The target is the small ribosomal subunit protein uS7 from the aphid symbiont Buchnera aphidicola, possibly just one domain of it: MPRRRGIGHRKILSDPKFSSEMVAKLINIIMVDGKKSIAEEIVYQALTMLAKKIGKPELEVLELALENVRPTVEVKSRRVGGSTYQVPIEVRPVRRHALAMRWIVHSARKRIDKSMIIRLSNELSDAIENKGSAVKKREDVHRMAEANKAFAHYRW

The binder is an 89-residue minibinder, and this starting design is the first baseline: GEETPEERVKRLAVRVAMAAYIAEQAGYETEAEMRAEAKKGAELVAVEGEDPDEVIELVLKAMRANKKKGGSFSPEEFVEEAKRLIREQ

This is the structural model for those sequences.
């Protein structure tokens, strides 16, 4: 009979509160000057605030927000004949997660709310509703890729 | 020597058309929003060392032409309109 160990033996490179690789990645992106405990506090409090507002668990609200920010396509610069062109490429799944989190954090930092906890919670809340600067960034990236596809035969 | 109209068409037409296409896909309702989208589109296709205001005004003219004709320009129609606008300058 094979032994199965339940919860508690499944370790990820993760945060100590949720045991989540996704949350750990978000903490690392927010972290400034190696101050991990400050970044953890920001992320944990923002997710708890958002979870209360939405009425769902912290990990679920984070996934709902990220789903609306993940790109499937982006443009990559290519040099052809001395000119630089933008070429549409499919975004690999791991990079989709990374980009979504970076765009959320970058957008949150630009908000005028009182604290980073509030900025992050509000940006994630907006993303769940398919709005906010991070979602708009994904939309802009997708439009750029589509335009580069539509005009591809004029660039050669 | 001075840039000929055909040299200018080669340099600008596709970029103007692409910027206008991007701006139209983003959507807008007011003249101010239209100008903001045109500016964003022009910046996305900008070449270092060029005057972006030159491109922005051409993009706006192409977008207005599209709107006047029902808002359904294809990429090819945007390119032809951009060429016409550049030759008229």
């Amino acid at each position: 009979m094979p032994r199965r160990r339940g919860i508690g033996h499944r370790k990820i490179l993760s945060d100590p509160k949720f045991s989540s690789e996704m949350v750990a990645k978000l903490i690392n992106i927010i972290m400034v000057d190696g101050k991990k405990s400050i970044a953890e506090e920001i992320v944990y409090q923002a997710l708890t605030m958002l979870a209360k507002k939405i009425g769902k668990p912290e990990l679920e609200v984070l996934e709902l927000a990220l789903e609306n920010v993940r790109p499937t396509v982006e443009v990559k610069s290519r040099r052809v004949g001395g000119s630089t062109y933008q070429v549409p490429i499919e975004v690999r799944p791991v990079r989709r997660h990374a980009l979504a989190m970076r765009w959320i954090v970058h957008s949150a930092r630009k908000r005028i709310d009182k604290s980073m906890i509030i900025r992050l919670s509000n940006e994630l809340s907006d993303a769940i509703e398919n709005k906010g600067s991070a979602v708009k960034k994904r939309e802009d990236v997708h439009r750029m890729a589509e335009a580069n596809k539509a005009f591809a035969h004029y660039r050669w | 020597g001075e840039e000929t109209p055909e040299e200018r068409v080669k340099r600008l037409a596709v970029r103007v058309a692409m910027a206008a296409y991007i701006a139209e896909q983003a959507g807008y309702e007011t003249e101010a929003e239209m100008r903001a989208e045109a500016k964003k589109g022009a910046e996305l296709v900008a070449v270092e060392g060029e005057d972006p205001d030159e491109v922005i005004e051409l993009v706006l003219k192409a977008m207005r032409a599209n709107k006047k004709k029902g808002g359904s320009f294809s990429p090819e129609e945007f390119v032809e309109e951009a060429k016409r606008l550049i030759r008229e300058q």

The site is a helical surface near the end of the target chain. Ala147, Ala150 and Phe151 give it a greasy center, with Tyr154 at one side. Toward the other side lie Met144, Arg143, Asp140 and Lys136, where the surface becomes more polar and charged. The binder covers the center with helix 1 (Val14, Ala17, Met18, Tyr21, Ile22) and helix 4 (Pro75, Val79), while Leu44 on helix 2 touches Met144. All structures and effects here were computed from models and interface scores; nothing was measured in an experiment.

Does binding rise after Met18→Leu + Tyr21→Ile? No, it is predicted to fall, and by a lot. In the baseline, Met18 lies against the target's Ala147, Asn148 and Phe151, and Tyr21 covers Ala147, Ala150 and Phe151. The model can't place either replacement reliably. Losing Tyr21's broad aromatic ring may be part of the cost, but the pair can't be separated. The baseline stays as it was.

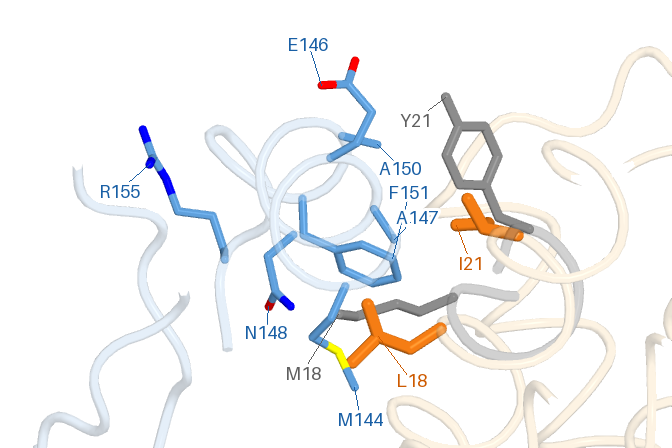
Met18→Leu + Tyr21→Ile, with the old side chains in gray, the new ones in orange and target residues including Ala147, Ala150 and Phe151 in blue. In every panel, a dashed line is a polar contact in that particular model; the text goes by what most predictions agree on, which may be fewer bonds.

How does Met18→Leu + Val79→Leu rate as a change to the binder? Harmful, most likely. Leu18 keeps all three of Met18's contacts, but on helix 4 Leu79 holds only Tyr154, where Val79 also touched Phe151. Tyr21 loses Ala150 and Ala26 loses Arg143. A bulkier residue at 79 may fit less neatly, though the two mutations were made together. The candidate is dropped.

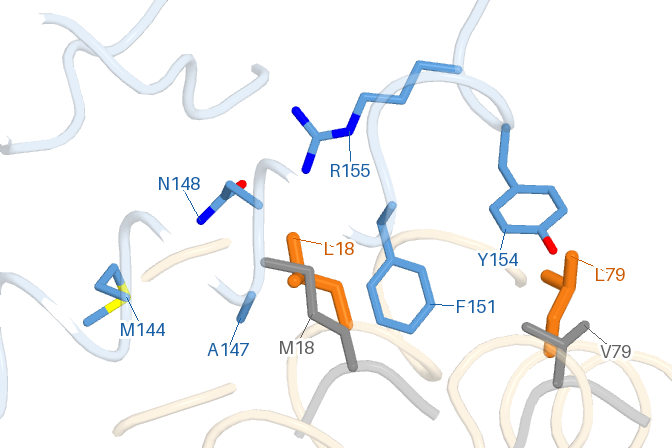
Met18→Leu + Val79→Leu beside target residues Ala147, Asn148, Phe151 and Tyr154.

In the Met18→Glu + Ala26→Ser candidate, which way does binding move? Downward: the prediction is weaker binding. Glu18 gains a salt bridge to the target's Arg155, yet keeps only Phe151 of Met18's three contacts. Ser26 now just grazes Arg143, which Ala26 had packed against. A charged side chain is probably a poor trade for a greasy one over this center, even with a new ionic partner. The baseline is unchanged.

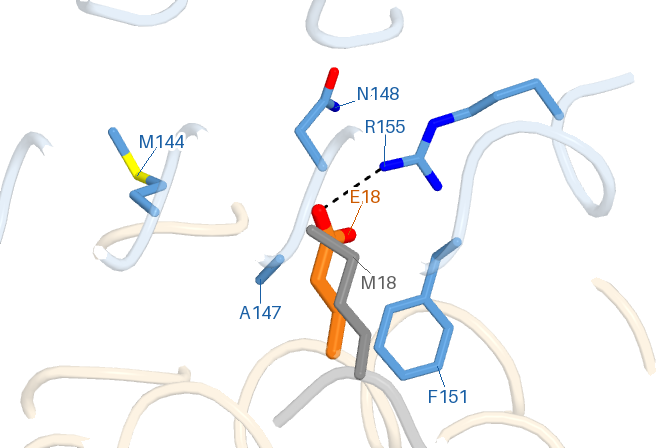
Met18→Glu near target residues Ala147, Asn148, Phe151 and Arg155.

Does Met18→Ser + Tyr21→Leu raise binding? No, a large drop is predicted. These are the two helix 1 positions that cover Ala147 and Phe151, and neither new side chain settles into a dependable position in the model. Serine is small and polar, and leucine lacks tyrosine's ring, so the likely loss is greasy coverage. How much each mutation contributes is unknown. Neither is kept.

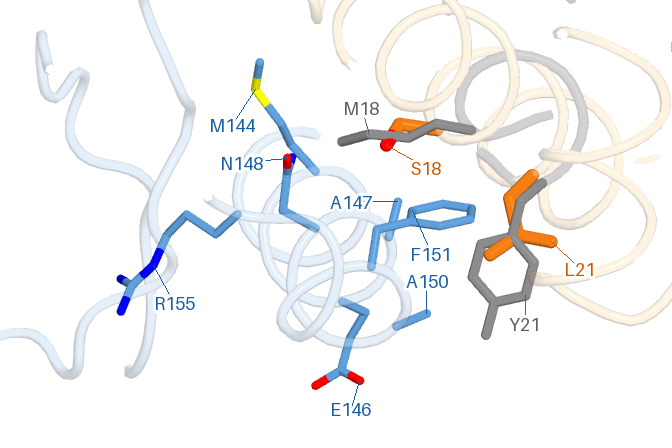
Met18→Ser + Tyr21→Leu around target residues Ala147, Asn148, Ala150 and Phe151.

How does Ala26→Trp + Pro75→Ile rate? Harmful, most likely. Ala26 sits on helix 1 against the target's Arg143, and Pro75 sits on helix 4 against Ala150 and Phe151. Both replacements are bulkier or more flexible, and the model is unsure where either one goes. Perhaps these close-packed spots have little room for them, but the result doesn't say which mutation matters more. The baseline holds.

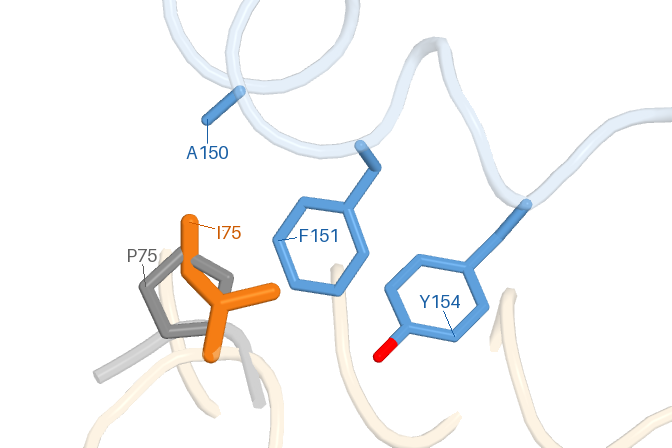
Pro75→Ile near target residues Ala150, Phe151 and Tyr154.

For Glu37→Ala + Lys40→Arg, what is the direction of change? Upward: binding is predicted to improve. Both residues are on helix 2. Position 37 has no lasting contact with the target before or after. Lys40 only brushes Asp140, whereas Arg40 forms a salt bridge with it, and Leu44 now touches Asp140 too. Gln25 lets go of Arg143. The opposite charges of Arg40 and Asp140 offer a plausible reason, though Ala37 could also contribute. Both mutations carry forward into the new baseline.

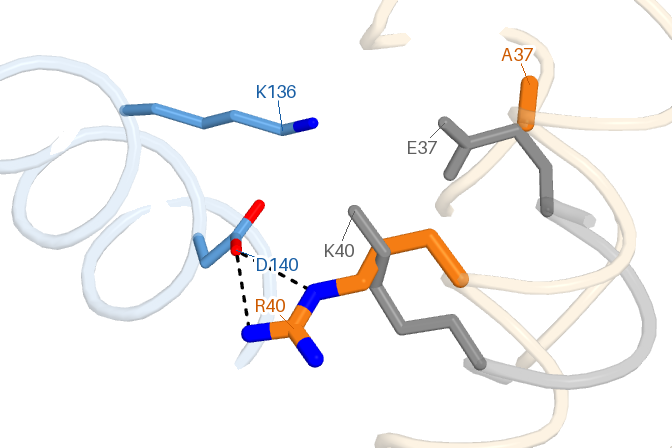
Glu37→Ala + Lys40→Arg, with target residues Lys136 and Asp140.

Is binding stronger after Val14→Ala + Ala26→Leu? No, it is expected to fall sharply. Val14, on helix 1, packs against the target's Tyr154; Ala14 is too short to keep a lasting contact. Leu26 still touches Arg143, as Ala26 did, but Leu44 loses Met144. The missing greasy contact at Tyr154 may explain some of the damage, with Leu26's share left open. The baseline keeps Val14 and Ala26.

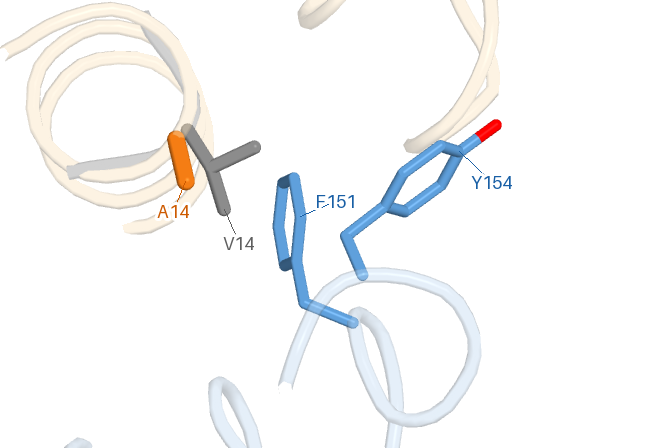
Val14→Ala near target residues Phe151 and Tyr154.

How does Met18→Arg, on its own, rate? Harmful, most likely. Arg18 still lies on Phe151 but gives up Ala147 and Asn148, and it finds no charged partner to make up for them. With only one mutation, the predicted loss belongs to this position. A long, positively charged side chain seems ill suited to the greasy middle of the site. Met18 remains in the baseline.

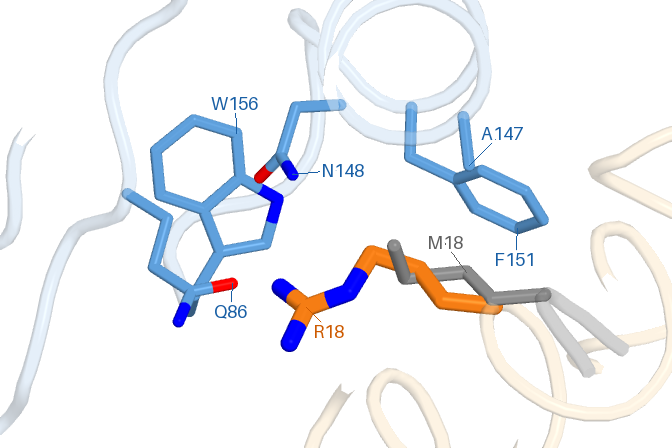
Met18→Arg among target residues Gln86, Ala147, Asn148, Phe151 and Trp156.

Which way does Pro75→Met push binding? Steeply downward, according to the prediction. Pro75 makes compact contact with Ala150 and Phe151 from helix 4. Methionine is greasy too, but it is long and flexible, and the model can't settle on a position for it. Greasiness alone therefore doesn't seem to be enough here; proline's small, rigid shape may matter. This is a single mutation, so the loss is its own. Pro75 stays.

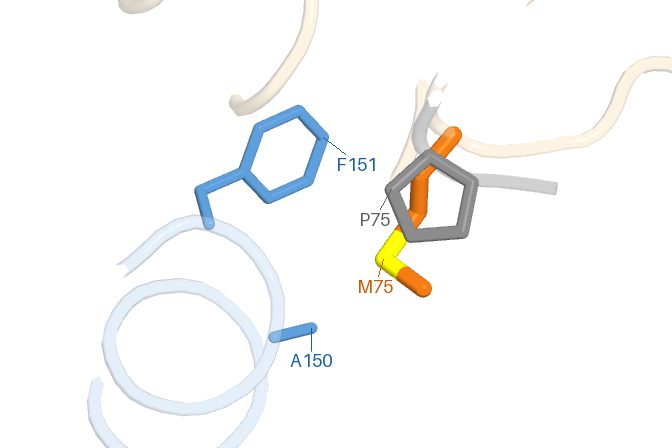
Pro75→Met facing target residues Ala150 and Phe151.

Does binding rise after Arg40→Asn? Yes, it is predicted to rise. The salt bridge to Asp140 disappears, but Asn40 hydrogen-bonds to both Lys136 and Asp140. Ile22, on helix 1, also picks up a contact with Met144. A short, neutral, polar side chain may suit this spot because it can satisfy two oppositely charged neighbors at once. Asn40 joins Ala37 in the new baseline.

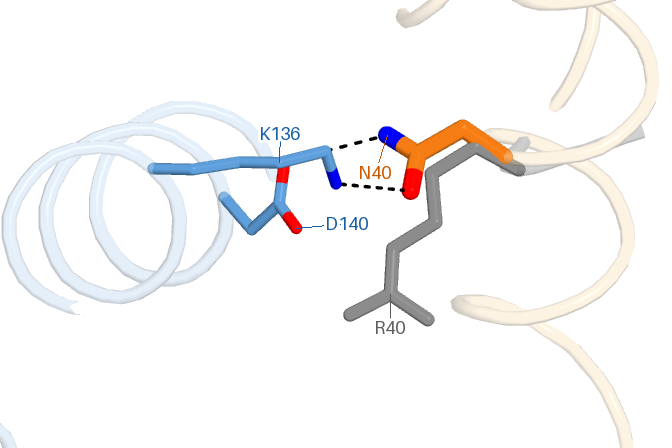
Arg40→Asn between target residues Lys136 and Asp140.

How does Asn40→Gln + Pro75→Met rate? Very harmful, most likely. Glutamine has the same polar group as asparagine on a longer chain, yet the model no longer places it with confidence, so the hydrogen bonds to Lys136 and Asp140 can't be counted on. Met75 is equally uncertain. Since Pro75→Met was costly by itself, it may account for much of this drop, and Gln40's own effect stays hidden. The baseline is untouched.

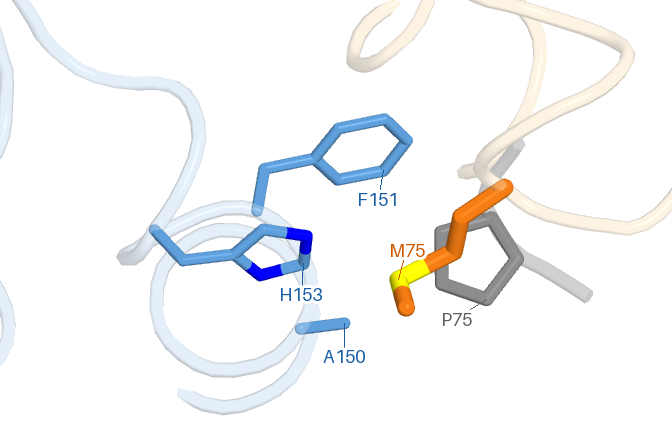
Pro75→Met near target residues Ala150, Phe151 and His153.

In the Leu44→Asn candidate, where does binding go? Far downward, by prediction. On helix 2, Leu44 rests against the target's Asp140; Asn44 shifts to Met144 instead, and nearby Asn40 loses its hydrogen bond to Lys136. Swapping a greasy side chain for a polar one probably weakens the packing here and disturbs its neighbor. No other mutation is involved, so position 44 looks sensitive. Leu44 is retained.

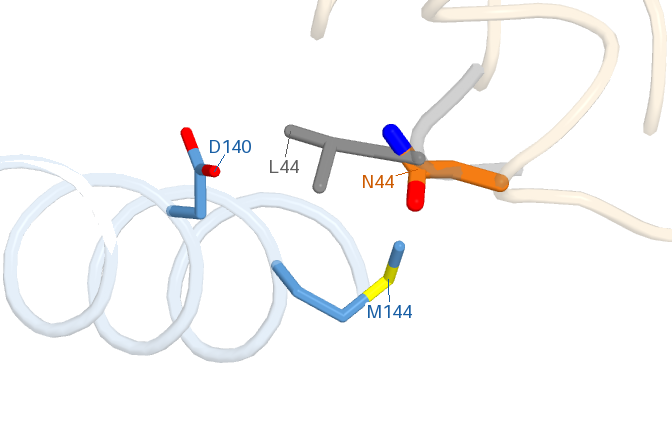
Leu44→Asn with target residues Asp140 and Met144.

Does Asn40→Ala help? No, binding is predicted to fall a long way. Alanine can't form side-chain hydrogen bonds, so the links to Lys136 and Asp140 both vanish and nothing lasting replaces them. As a lone mutation, this is good evidence, within the model, that Asn40's polar group is doing real work. Asn40 stays in the baseline.

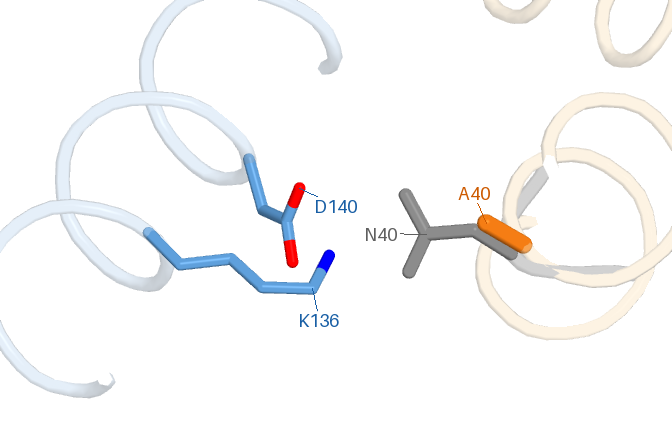
Asn40→Ala beside target residues Lys136 and Asp140.

How does Asn40→Lys + Glu76→Lys rate? Strongly harmful, most likely. Lys40 makes a salt bridge with Asp140 but loses the link to Lys136, a residue of its own charge. On helix 4, Glu76 packs against Tyr154, while Lys76 scarcely reaches it. Leu44 also loses Asp140. Repulsion between Lys40 and Lys136 may contribute, but the two mutations can't be told apart. Neither is adopted.

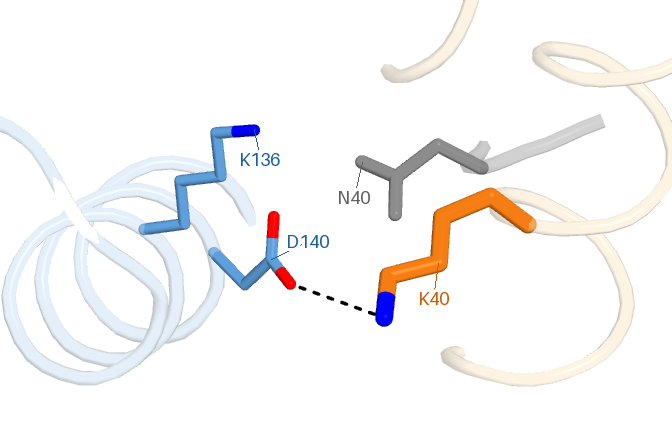
Asn40→Lys near target residues Lys136 and Asp140.

What direction does Ala17→Pro + Met18→Ile take? Downward: binding is predicted to weaken. Pro17 still touches Phe151, but Ile18 keeps only Phe151 and drops Ala147 and Asn148. Val14 loses Tyr154, while Phe78 gains Phe151. Proline tends to disrupt a helix when placed inside one, which might explain the disturbance along helix 1, though Ile18 could be responsible as well. The baseline remains.

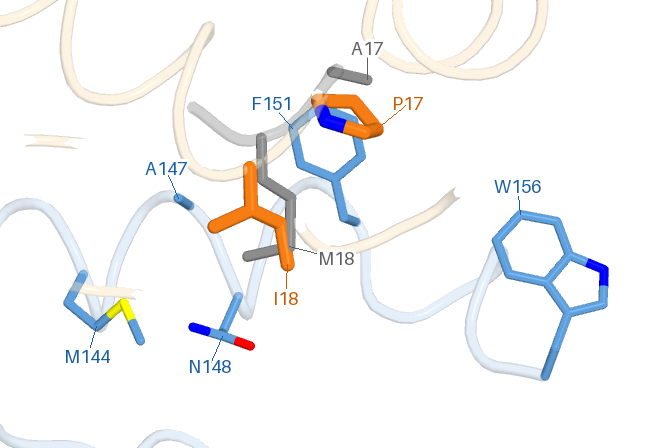
Ala17→Pro + Met18→Ile around target residues Ala147, Asn148, Phe151 and Trp156.

Does binding rise after Arg15→Lys + Met18→Ala? No, it is predicted to stay about flat. Ala18 loses Ala147 and Asn148 but keeps Phe151 and adds Trp156. Lys15 also reaches Trp156, where Arg15 had no lasting contact, and Glu76 lets go of Tyr154. The new contacts with Trp156 may offset what is lost, but the model doesn't show how the balance divides between the mutations. With no gain, the baseline is kept.

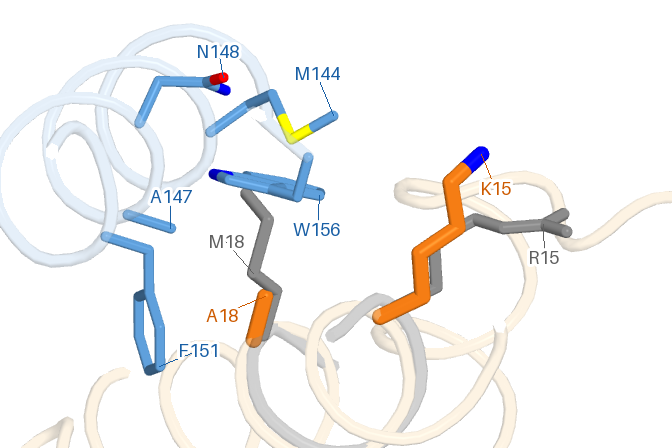
Arg15→Lys + Met18→Ala near target residues Ala147, Asn148, Phe151 and Trp156.

The best design overall is the starting sequence with Glu37→Ala and Lys40→Asn, and it is predicted to bind far better than the start: GEETPEERVKRLAVRVAMAAYIAEQAGYETEAEMRAAAKNGAELVAVEGEDPDEVIELVLKAMRANKKKGGSFSPEEFVEEAKRLIREQ

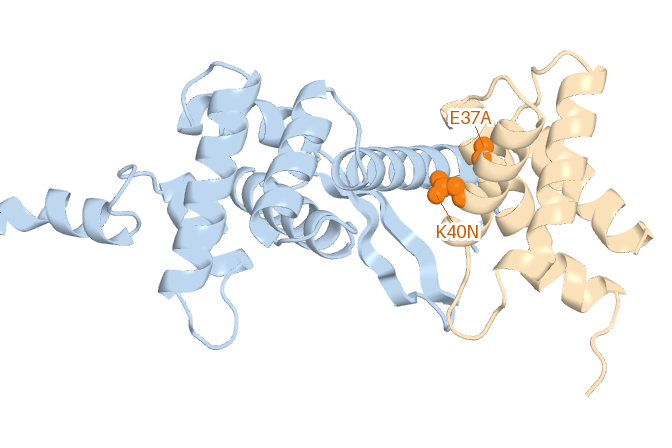
The whole complex, with the target in pale blue, the binder in pale orange and the side chains that differ from the start as orange spheres.

What does this target want from a binder? The predictions favor a snug, greasy center with a precise polar contact at its edge. The clearest lessons come from single mutations. Position 40 needs a side chain that can bond to both Lys136 and Asp140: asparagine does better than arginine, and alanine fails. Position 44 favors leucine over asparagine, and position 75 favors compact proline over floppy methionine.

At position 18, facing Ala147, Asn148 and Phe151, avoid arginine; glutamate also did poorly, though alongside another mutation. Methionine serves well but may not be essential, since alanine held level when paired with Lys15.

Other lessons are more tentative, because the mutations came in pairs. Keep tyrosine at 21 for its broad contact with Ala147, Ala150 and Phe151, and valine at 14 and 79 for Phe151 and Tyr154. Leave alanine at 17 and 26, and be wary of lysine at 76. Above all, a new charge or a bigger side chain is no guaranteed gain: here, fit with the neighboring residues seems to count for more.